The target is a Rap1a immunity protein domain-containing protein from Alcaligenaceae.

Target sequence: MKLFVPLLSLAALTAQPALAAEPWTGAFWNEQCAPGAGGEASLGCSSFVMGAIDGMRVQSMATKTPLPFCAPGNVSTGRTVELFRQRLASRPQDHGLPAVVILVNALGEAYPCKQ

Starting minibinder sequence: SVRIEGNRYGVPYPALDDLSPEDRRFIAQHIDWVVAEQRDPDDDELTEEDERLARAYLRGFEDRLAGKPPTPSDDFAYARGYQDGTAYALLR

Here is the predicted structure of the unmutated complex.
Amino acid sequence: MKLFVPLLSLAALTAQPALAAEPWTGAFWNEQCAPGAGGEASLGCSSFVMGAIDGMRVQSMATKTPLPFCAPGNVSTGRTVELFRQRLASRPQDHGLPAVVILVNALGEAYPCKQ
Amino acid sequence: SVRIEGNRYGVPYPALDDLSPEDRRFIAQHIDWVVAEQRDPDDDELTEEDERLARAYLRGFEDRLAGKPPTPSDDFAYARGYQDGTAYALLR
């Protein structure tokens, strides 16, 4: 009579996933910023975008270094979060980059200072 | 009394008159961002509310540059101006 060790125990041990995407990466924020059933980005996504922008503005003021983006007529939290989300979704090749770099590039393209 | 270059809101701000044209454009960039944060997403026209927000921002910025404590205000733009004035002063 053969005794079989339950494969579920071995599968649980061997199914340990690779480390999740690091919170600083585009891959992490592509998931975090994906819209819910109502089309709304998570509070975490919105807080990240606003915090990153505020950090860039603080450094800009402290160092007298111009921002790499300029305000248009429409820069509300919702619009900037949607810009970020759309760039993440449309550019999977960038998902290994720092999320703040992806955000800066999205803002710089959408809100150019020299145009 | 030189006006802030690029001051599309027409707000006189004598405390900033001594700044270079480059510094005034730099500060105007931040005013524009703060005003735009409060705007209706579907409205591109400059409004009286935009001017009011710019005035509130500049008052907060000026109060900070003058070393005054923040005046209690329910106006978010004033708080943003004071915050930016604080950041502006960090290395000066």

Every structure and outcome here is computed rather than measured, with each effect drawn from a comparison of predicted interfaces.

## Mutant 1

In the binder's first helix, Asp32 grazes the target's Ala71 and Ala36 rests on its Val75. What follows from Asp32 to Ser and Ala36 to Met?

Prediction: The mutant ranks lower than the baseline, here the starting design, and has no reliable pose. Methionine may be too large beside the target's loop, but the edits cannot be judged separately.

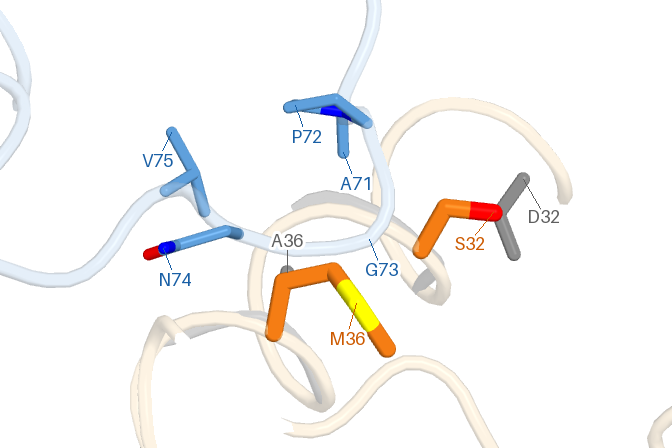
Ala36 to Met and Asp32 to Ser, overlaid on the baseline pose near target Ala71 and Val75, with old side chains gray, new ones orange and target residues blue. Each close-up shows one of several predicted models, with close polar atoms joined by dashes; a bond that most other predictions lack is treated as absent in the text.

## Mutant 2

Binder Phe26 contacts the target's Met61, Lys64 and Pro66; Trp33 lies against its Ile53, Arg57, Phe69, Ala71, Val75 and Tyr111; and Asp84 forms a salt bridge with its Arg57. How do Phe26 to Arg, Trp33 to Gly and Asp84 to Gln fare?

Prediction: Binding is predicted to weaken, and placement becomes uncertain. Removing two aromatic side chains and a charge pair offers several possible causes.

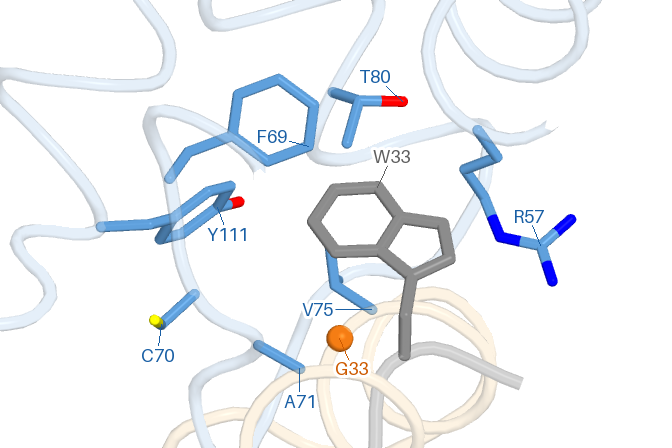
Trp33 to Gly, overlaid on the baseline pose near target Arg57, Phe69, Val75 and Tyr111.

## Mutant 3

Binder Val11, in a loop, has no lasting target contact, while Phe26 meets the target's Met61, Lys64 and Pro66. What about Val11 to Ile with Phe26 to Ile?

Prediction: This is a far better predicted binder, and it becomes the baseline. Ile26 packs against the target's Lys64, Thr65 and Pro66, while Ile11 stays off the interface. Binder Gln29 now reaches target Pro66, and binder Tyr88 gains a backbone hydrogen bond to target Lys64. A compact, branched side chain at 26 may fit this loop more snugly, although the edit is not tested alone.

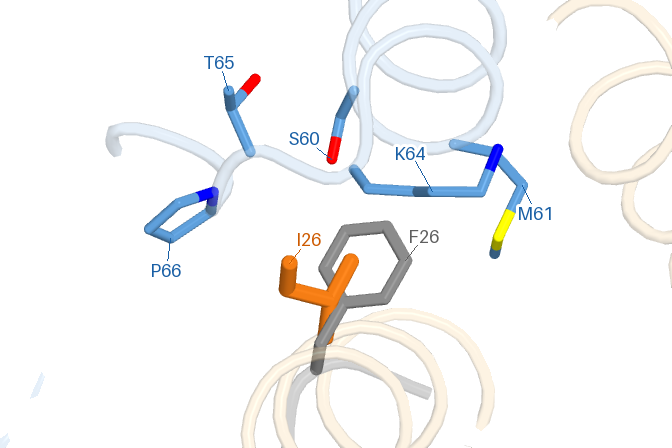
Phe26 to Ile beside target Met61, Lys64, Thr65 and Pro66.

## Mutant 4

Binder Tyr57 brushes the target's Met61, Asp84 pairs with its Arg57, and Leu91 touches its Ala62 and Thr63. What comes of Tyr57 to Gly, Asp84 to Glu and Leu91 to Phe?

Prediction: The mutant ranks far lower, with no dependable pose. Glycine could destabilize the binder's second helix, and the longer glutamate or bulkier phenylalanine may fit poorly.

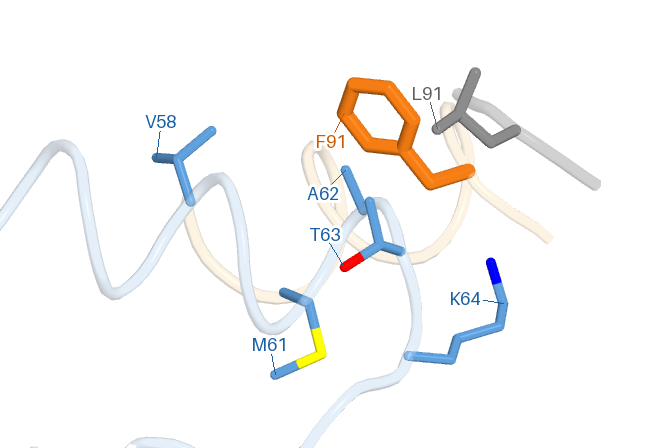
Leu91 to Phe, overlaid on the baseline pose near target Ala62 and Thr63.

## Mutant 5

Binder Gln29 hydrogen-bonds to the backbone of target Leu67, Trp33 covers the patch around target Phe69, and Ala36 makes a backbone-to-backbone hydrogen bond with target Val75. Where do Gln29 to Ile, Trp33 to Ser and Ala36 to Tyr lead?

Prediction: Expect a much weaker binder, whose position is unresolved. Isoleucine's side chain cannot hydrogen-bond, and serine probably leaves the largely hydrophobic patch uncovered.

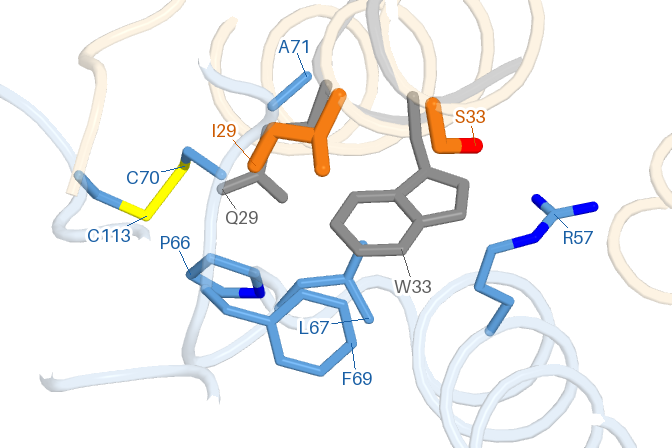
Trp33 to Ser and Gln29 to Ile, overlaid on the baseline pose near target Arg57, Leu67 and Phe69.

## Mutant 6

Binder His30 hydrogen-bonds to the target's Arg57 and Ser60 and touches its Met61 and Leu67; Glu37 just reaches its Val75. What happens with His30 to Ile and Glu37 to Met?

Prediction: The pair is predicted to diminish binding sharply, and no trustworthy pose emerges. Histidine offers both packing and hydrogen bonds, so its loss is the likelier cause.

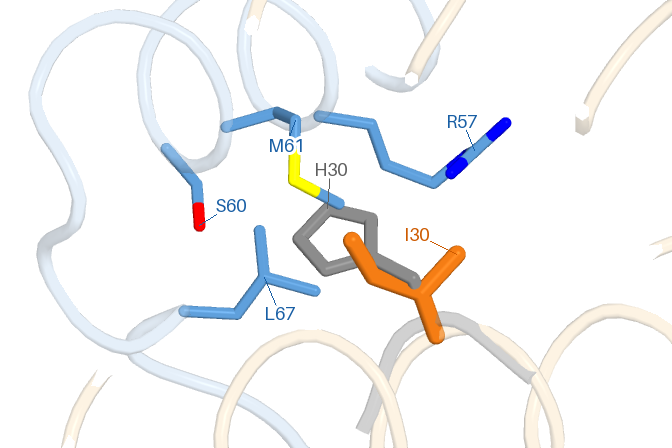
His30 to Ile, overlaid on the baseline pose near target Arg57, Ser60, Met61 and Leu67.

## Mutant 7

Binder Arg25 and Asp43 make no steady target contact, and the terminal Arg92 skims the target's Lys64. What is the effect of Arg25 to Gln, Asp43 to Ser and Arg92 to Asp?

Prediction: These edits are predicted to boost binding, and all three pass into the baseline. Asp92 forms a salt bridge with target Lys64, while Gln25 and Ser43 remain out of contact. Trading a like charge for an opposite one plausibly explains the gain, though the other edits may contribute.

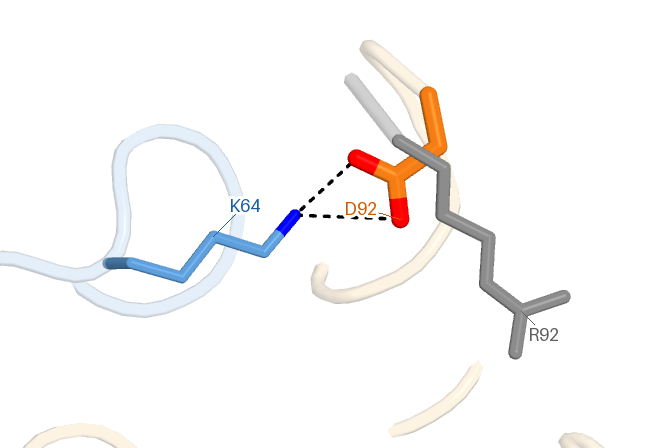
Arg92 to Asp beside target Lys64.

## Mutant 8

Binder Arg39, in a loop, hydrogen-bonds to the backbone of target Gly73 and uses its own backbone to bond with target Asn74. Binder Leu91 touches target Ala62. How do Arg39 to Leu and Leu91 to Ile compare?

Prediction: The result is a poorer predicted binder. Ile91 keeps its contact, but Leu39 only grazes its former partners, and binder Glu37 sits near the like-charged target Asp54. The lost hydrogen bonds probably matter most.

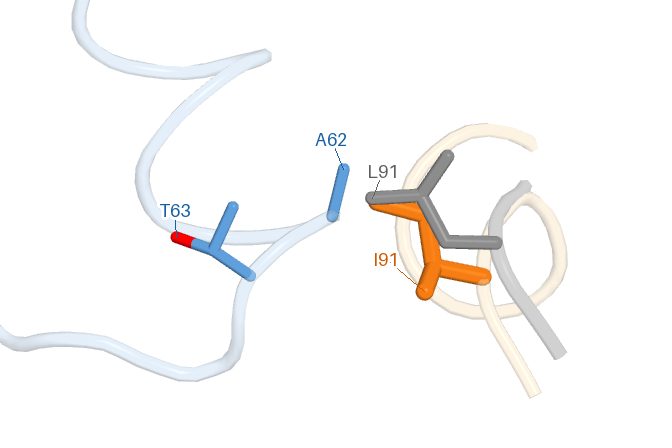
Leu91 to Ile beside target Ala62 and Thr63.

## Mutant 9

Binder Ile26 lies along the target's Lys64, Thr65 and Pro66, and His30 bonds to its Ser60 while touching its Arg57, Met61 and Leu67. What do Ile26 to Arg and His30 to Asn do?

Prediction: Binding is predicted to weaken greatly, and the pose shifts. Arg26 meets target Met61, Lys64 and Thr65, and Asn30 holds only target Arg57, by packing and a hydrogen bond. Binder Gln29 loses its bond to target Leu67. New bonds to the target's Ala71 and Gly73 apparently cannot make up for the disturbed packing.

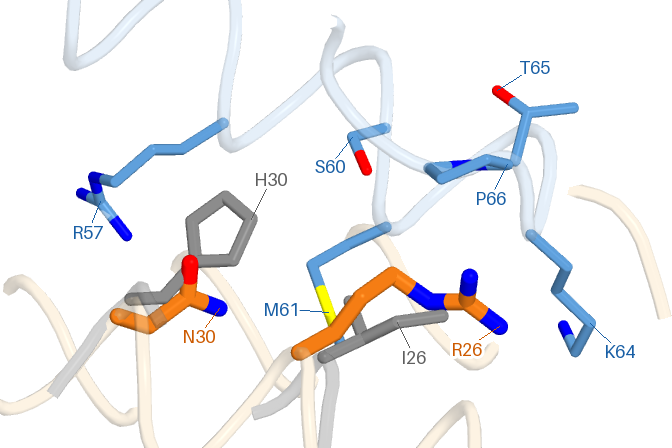
Ile26 to Arg and His30 to Asn near target Arg57, Ser60, Lys64 and Pro66, with the baseline overlaid on the new pose.

## Mutant 10

Binder Arg39 bonds to the target's Gly73 and Asn74, while Asp84 pairs with its Arg57 and touches its Met61. What should we expect from Arg39 to Pro and Asp84 to Ala?

Prediction: The mutant ranks far lower and cannot be placed with confidence. Proline lacks a backbone hydrogen to donate and alanine cannot form a salt bridge, so either could be responsible.

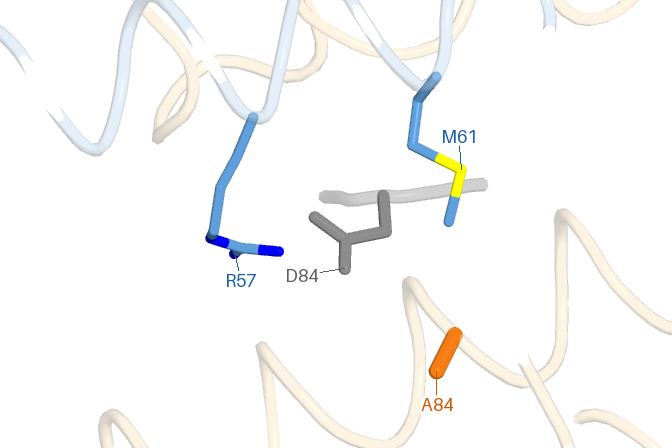
Asp84 to Ala, overlaid on the baseline pose near target Arg57 and Met61.

## Mutant 11

Binder Arg39 holds the target's Gly73 and Asn74, and Ala87, in the third helix, touches its Val58. What results from Arg39 to Ile and Ala87 to Gly?

Prediction: This mutant is expected to be a weaker binder. Ile39 loses steady contact, Gly87 only skims target Met61 and Ala62, and binder Ala36 loses its backbone bond to target Val75. As with leucine, a hydrophobic residue at 39 seems to loosen the hold on this loop.

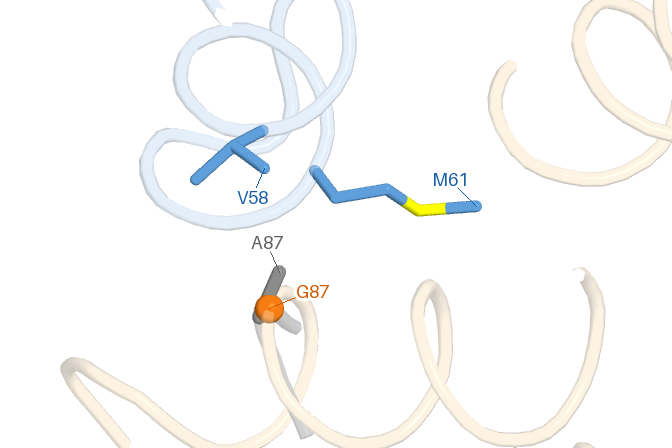
Ala87 to Gly beside target Val58 and Met61.

## Mutant 12

Binder Pro41 lightly touches the target's Asn74 and Arg79, and Leu90 leans on its Ala62. What about Pro41 to Ala and Leu90 to Ala?

Prediction: It is a far poorer predicted binder, with an uncertain pose. Such modest contacts do not readily explain the drop; proline may help shape the binder's loop.

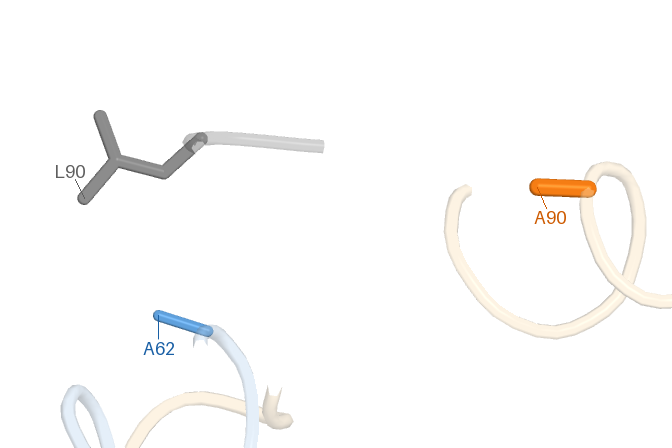
Leu90 to Ala, overlaid on the baseline pose near target Ala62.

## Mutant 13

Binder Ile26 packs against the target's Lys64, Thr65 and Pro66, while Asp32 grazes its Ala71. How does the design respond to Ile26 to Thr and Asp32 to Phe?

Prediction: Predicted binding diminishes greatly. Phe32 gains packing on target Pro72 and Gly73, but Thr26 makes only faint contact, and binder Asp23 and Gln29 lose target Lys64 and Pro66, respectively. Threonine is branched like isoleucine, yet perhaps too small and polar here.

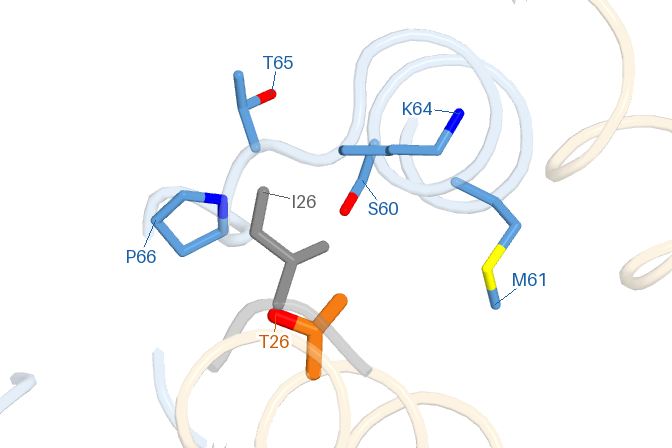
Ile26 to Thr beside target Lys64, Thr65 and Pro66.

## Mutant 14

Binder Arg80 forms a salt bridge with the target's Asp54, though close to its positive Arg57. Binder Ala87 touches target Val58, and Leu91 target Ala62. What follows from Arg80 to Val, Ala87 to Phe and Leu91 to Met?

Prediction: The mutant ranks lower. Phe87 spreads across target Val58, Met61 and Ala62, and Met91 keeps its contact, but Val80 cannot form the bridge and binder Leu90 loses target Ala62. The added packing seems not to repay these losses.

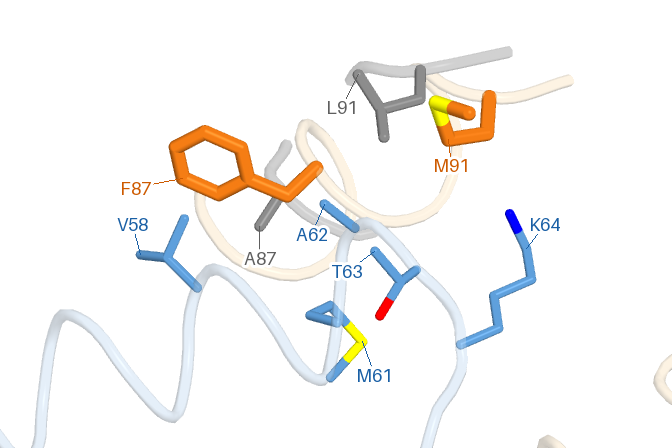
Ala87 to Phe and Leu91 to Met beside target Val58, Met61 and Ala62.

## Mutant 15

Binder Asp23 lies against the target's Lys64, while Ile27 and Phe61 both pack on its Met61. Where do Asp23 to Ala, Ile27 to Ser and Phe61 to His leave us?

Prediction: A much weaker binder is expected, and no pose is convincing. Polar replacements probably spoil the hydrophobic surroundings of target Met61, and may disturb the binder's own core.

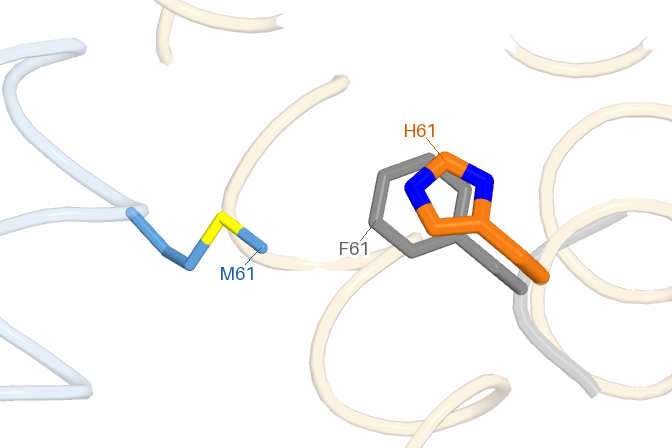
Phe61 to His, overlaid on the baseline pose near target Met61.

## Mutant 16

Binder Asp23 touches target Lys64, Gln29 bonds to the backbone of target Leu67, and Trp33 covers the patch around target Phe69. What comes of Asp23 to Tyr, Gln29 to Thr and Trp33 to Val?

Prediction: The mutant ranks far lower, again without a reliable placement. Valine, like glycine and serine before it, is probably too small to replace tryptophan, although position 33 never changes alone.

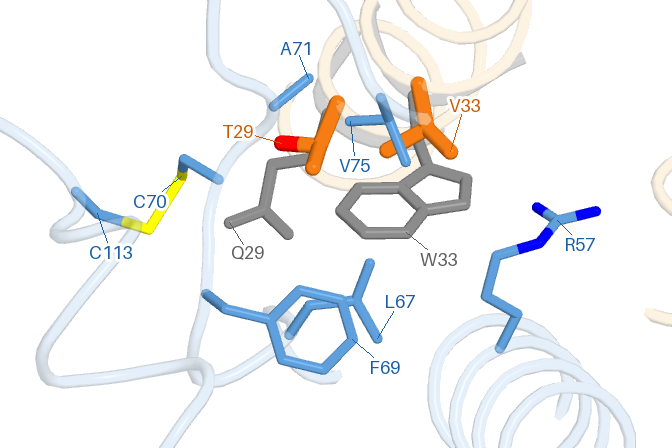
Trp33 to Val and Gln29 to Thr, overlaid on the baseline pose near target Arg57, Leu67, Phe69 and Val75.

## Mutant 17

Binder Glu37 brushes the target's Met50 and Val75, while Arg80 and Asp92 form salt bridges with its Asp54 and Lys64, respectively. What happens with Glu37 to Leu, Arg80 to Phe and Asp92 to Leu?

Prediction: These edits are predicted to weaken binding substantially. Leu37 makes a backbone hydrogen bond to target Thr77, Phe80 merely packs on target Asp54, and Leu92 has no steady contact. Binder Trp33 also loses target Arg57. Hydrophobic side chains appear to be poor partners for these charges.

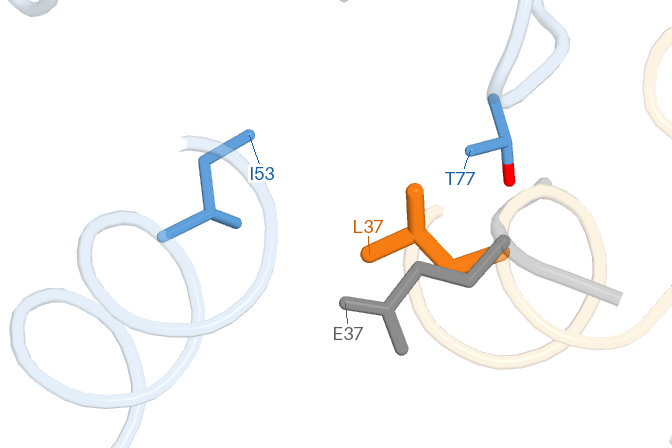
Glu37 to Leu near target Ile53 and Thr77, with the baseline overlaid on the new pose.

## Mutant 18

Binder Ala36 sits against the target's Asn74 and Val75, bonding backbone to backbone with the latter, and binder Phe61 touches target Met61. How do Ala36 to Tyr and Phe61 to Ala fare?

Prediction: This is a far poorer predicted binder, with a shifted pose. Tyr36 packs on target Pro72 and Val75 but lacks the backbone bond, and Ala61 loses contact. Binder Trp33 and Arg39 also lose their hold on target Tyr111 and Gly73, respectively. Bulk at 36 may prevent the backbones from meeting, while alanine at 61 may leave a gap.

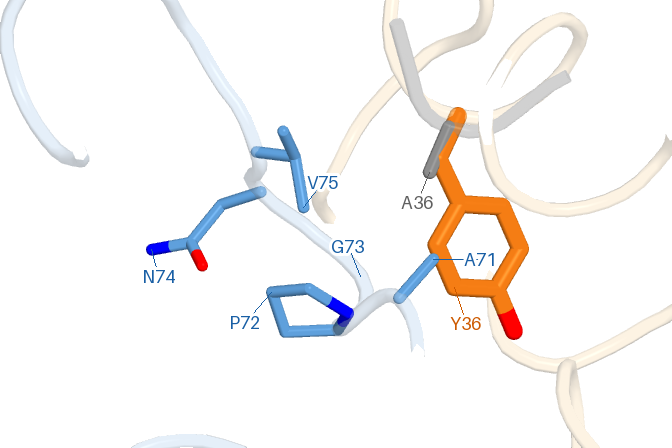
Ala36 to Tyr beside target Pro72, Asn74 and Val75.

## What the target wants

The best design is mutant 7, which carries Val11 to Ile, Arg25 to Gln, Phe26 to Ile, Asp43 to Ser and Arg92 to Asp. It ranks far higher than the start and has a confidently predicted interface.

Final sequence: SVRIEGNRYGIPYPALDDLSPEDRQIIAQHIDWVVAEQRDPDSDELTEEDERLARAYLRGFEDRLAGKPPTPSDDFAYARGYQDGTAYALLD

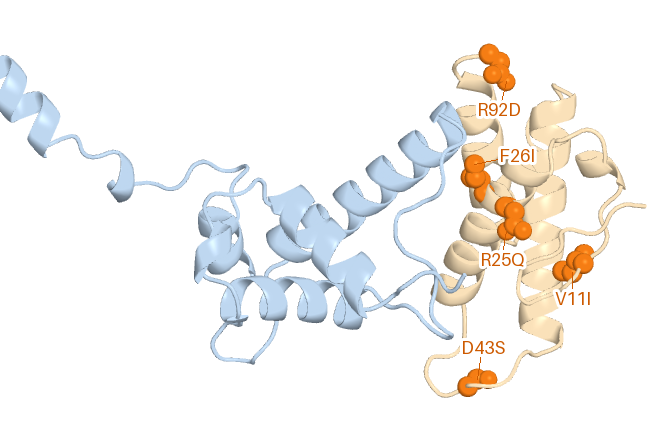
The final complex, with the target pale blue, the binder pale orange and side chains that differ from the start as orange spheres.

Because the edits come in groups, each position's role is an inference. Along the binder's first helix, the predictions favor a branched, hydrophobic isoleucine at 26 against target Lys64 to Pro66, and a large aromatic Trp33 over the patch around target Phe69. Binder Gln29 and His30 combine packing with hydrogen bonds to target Leu67 and Ser60, respectively. A small Ala36 and a polar Arg39 hold the target's loop from Gly73 to Val75.

The predictions also favor hydrophobic binder Ile27 and Phe61 around target Met61, with binder Ala87, Leu90 and Leu91 along target Val58 and Ala62. Charges are best matched: binder Arg80 with target Asp54, binder Asp84 with target Arg57, and binder Asp92 with target Lys64.

They disfavor shrinking binder Trp33, enlarging Ala36, placing arginine or threonine at 26, and trading hydrogen bonds or salt bridges for hydrophobic bulk.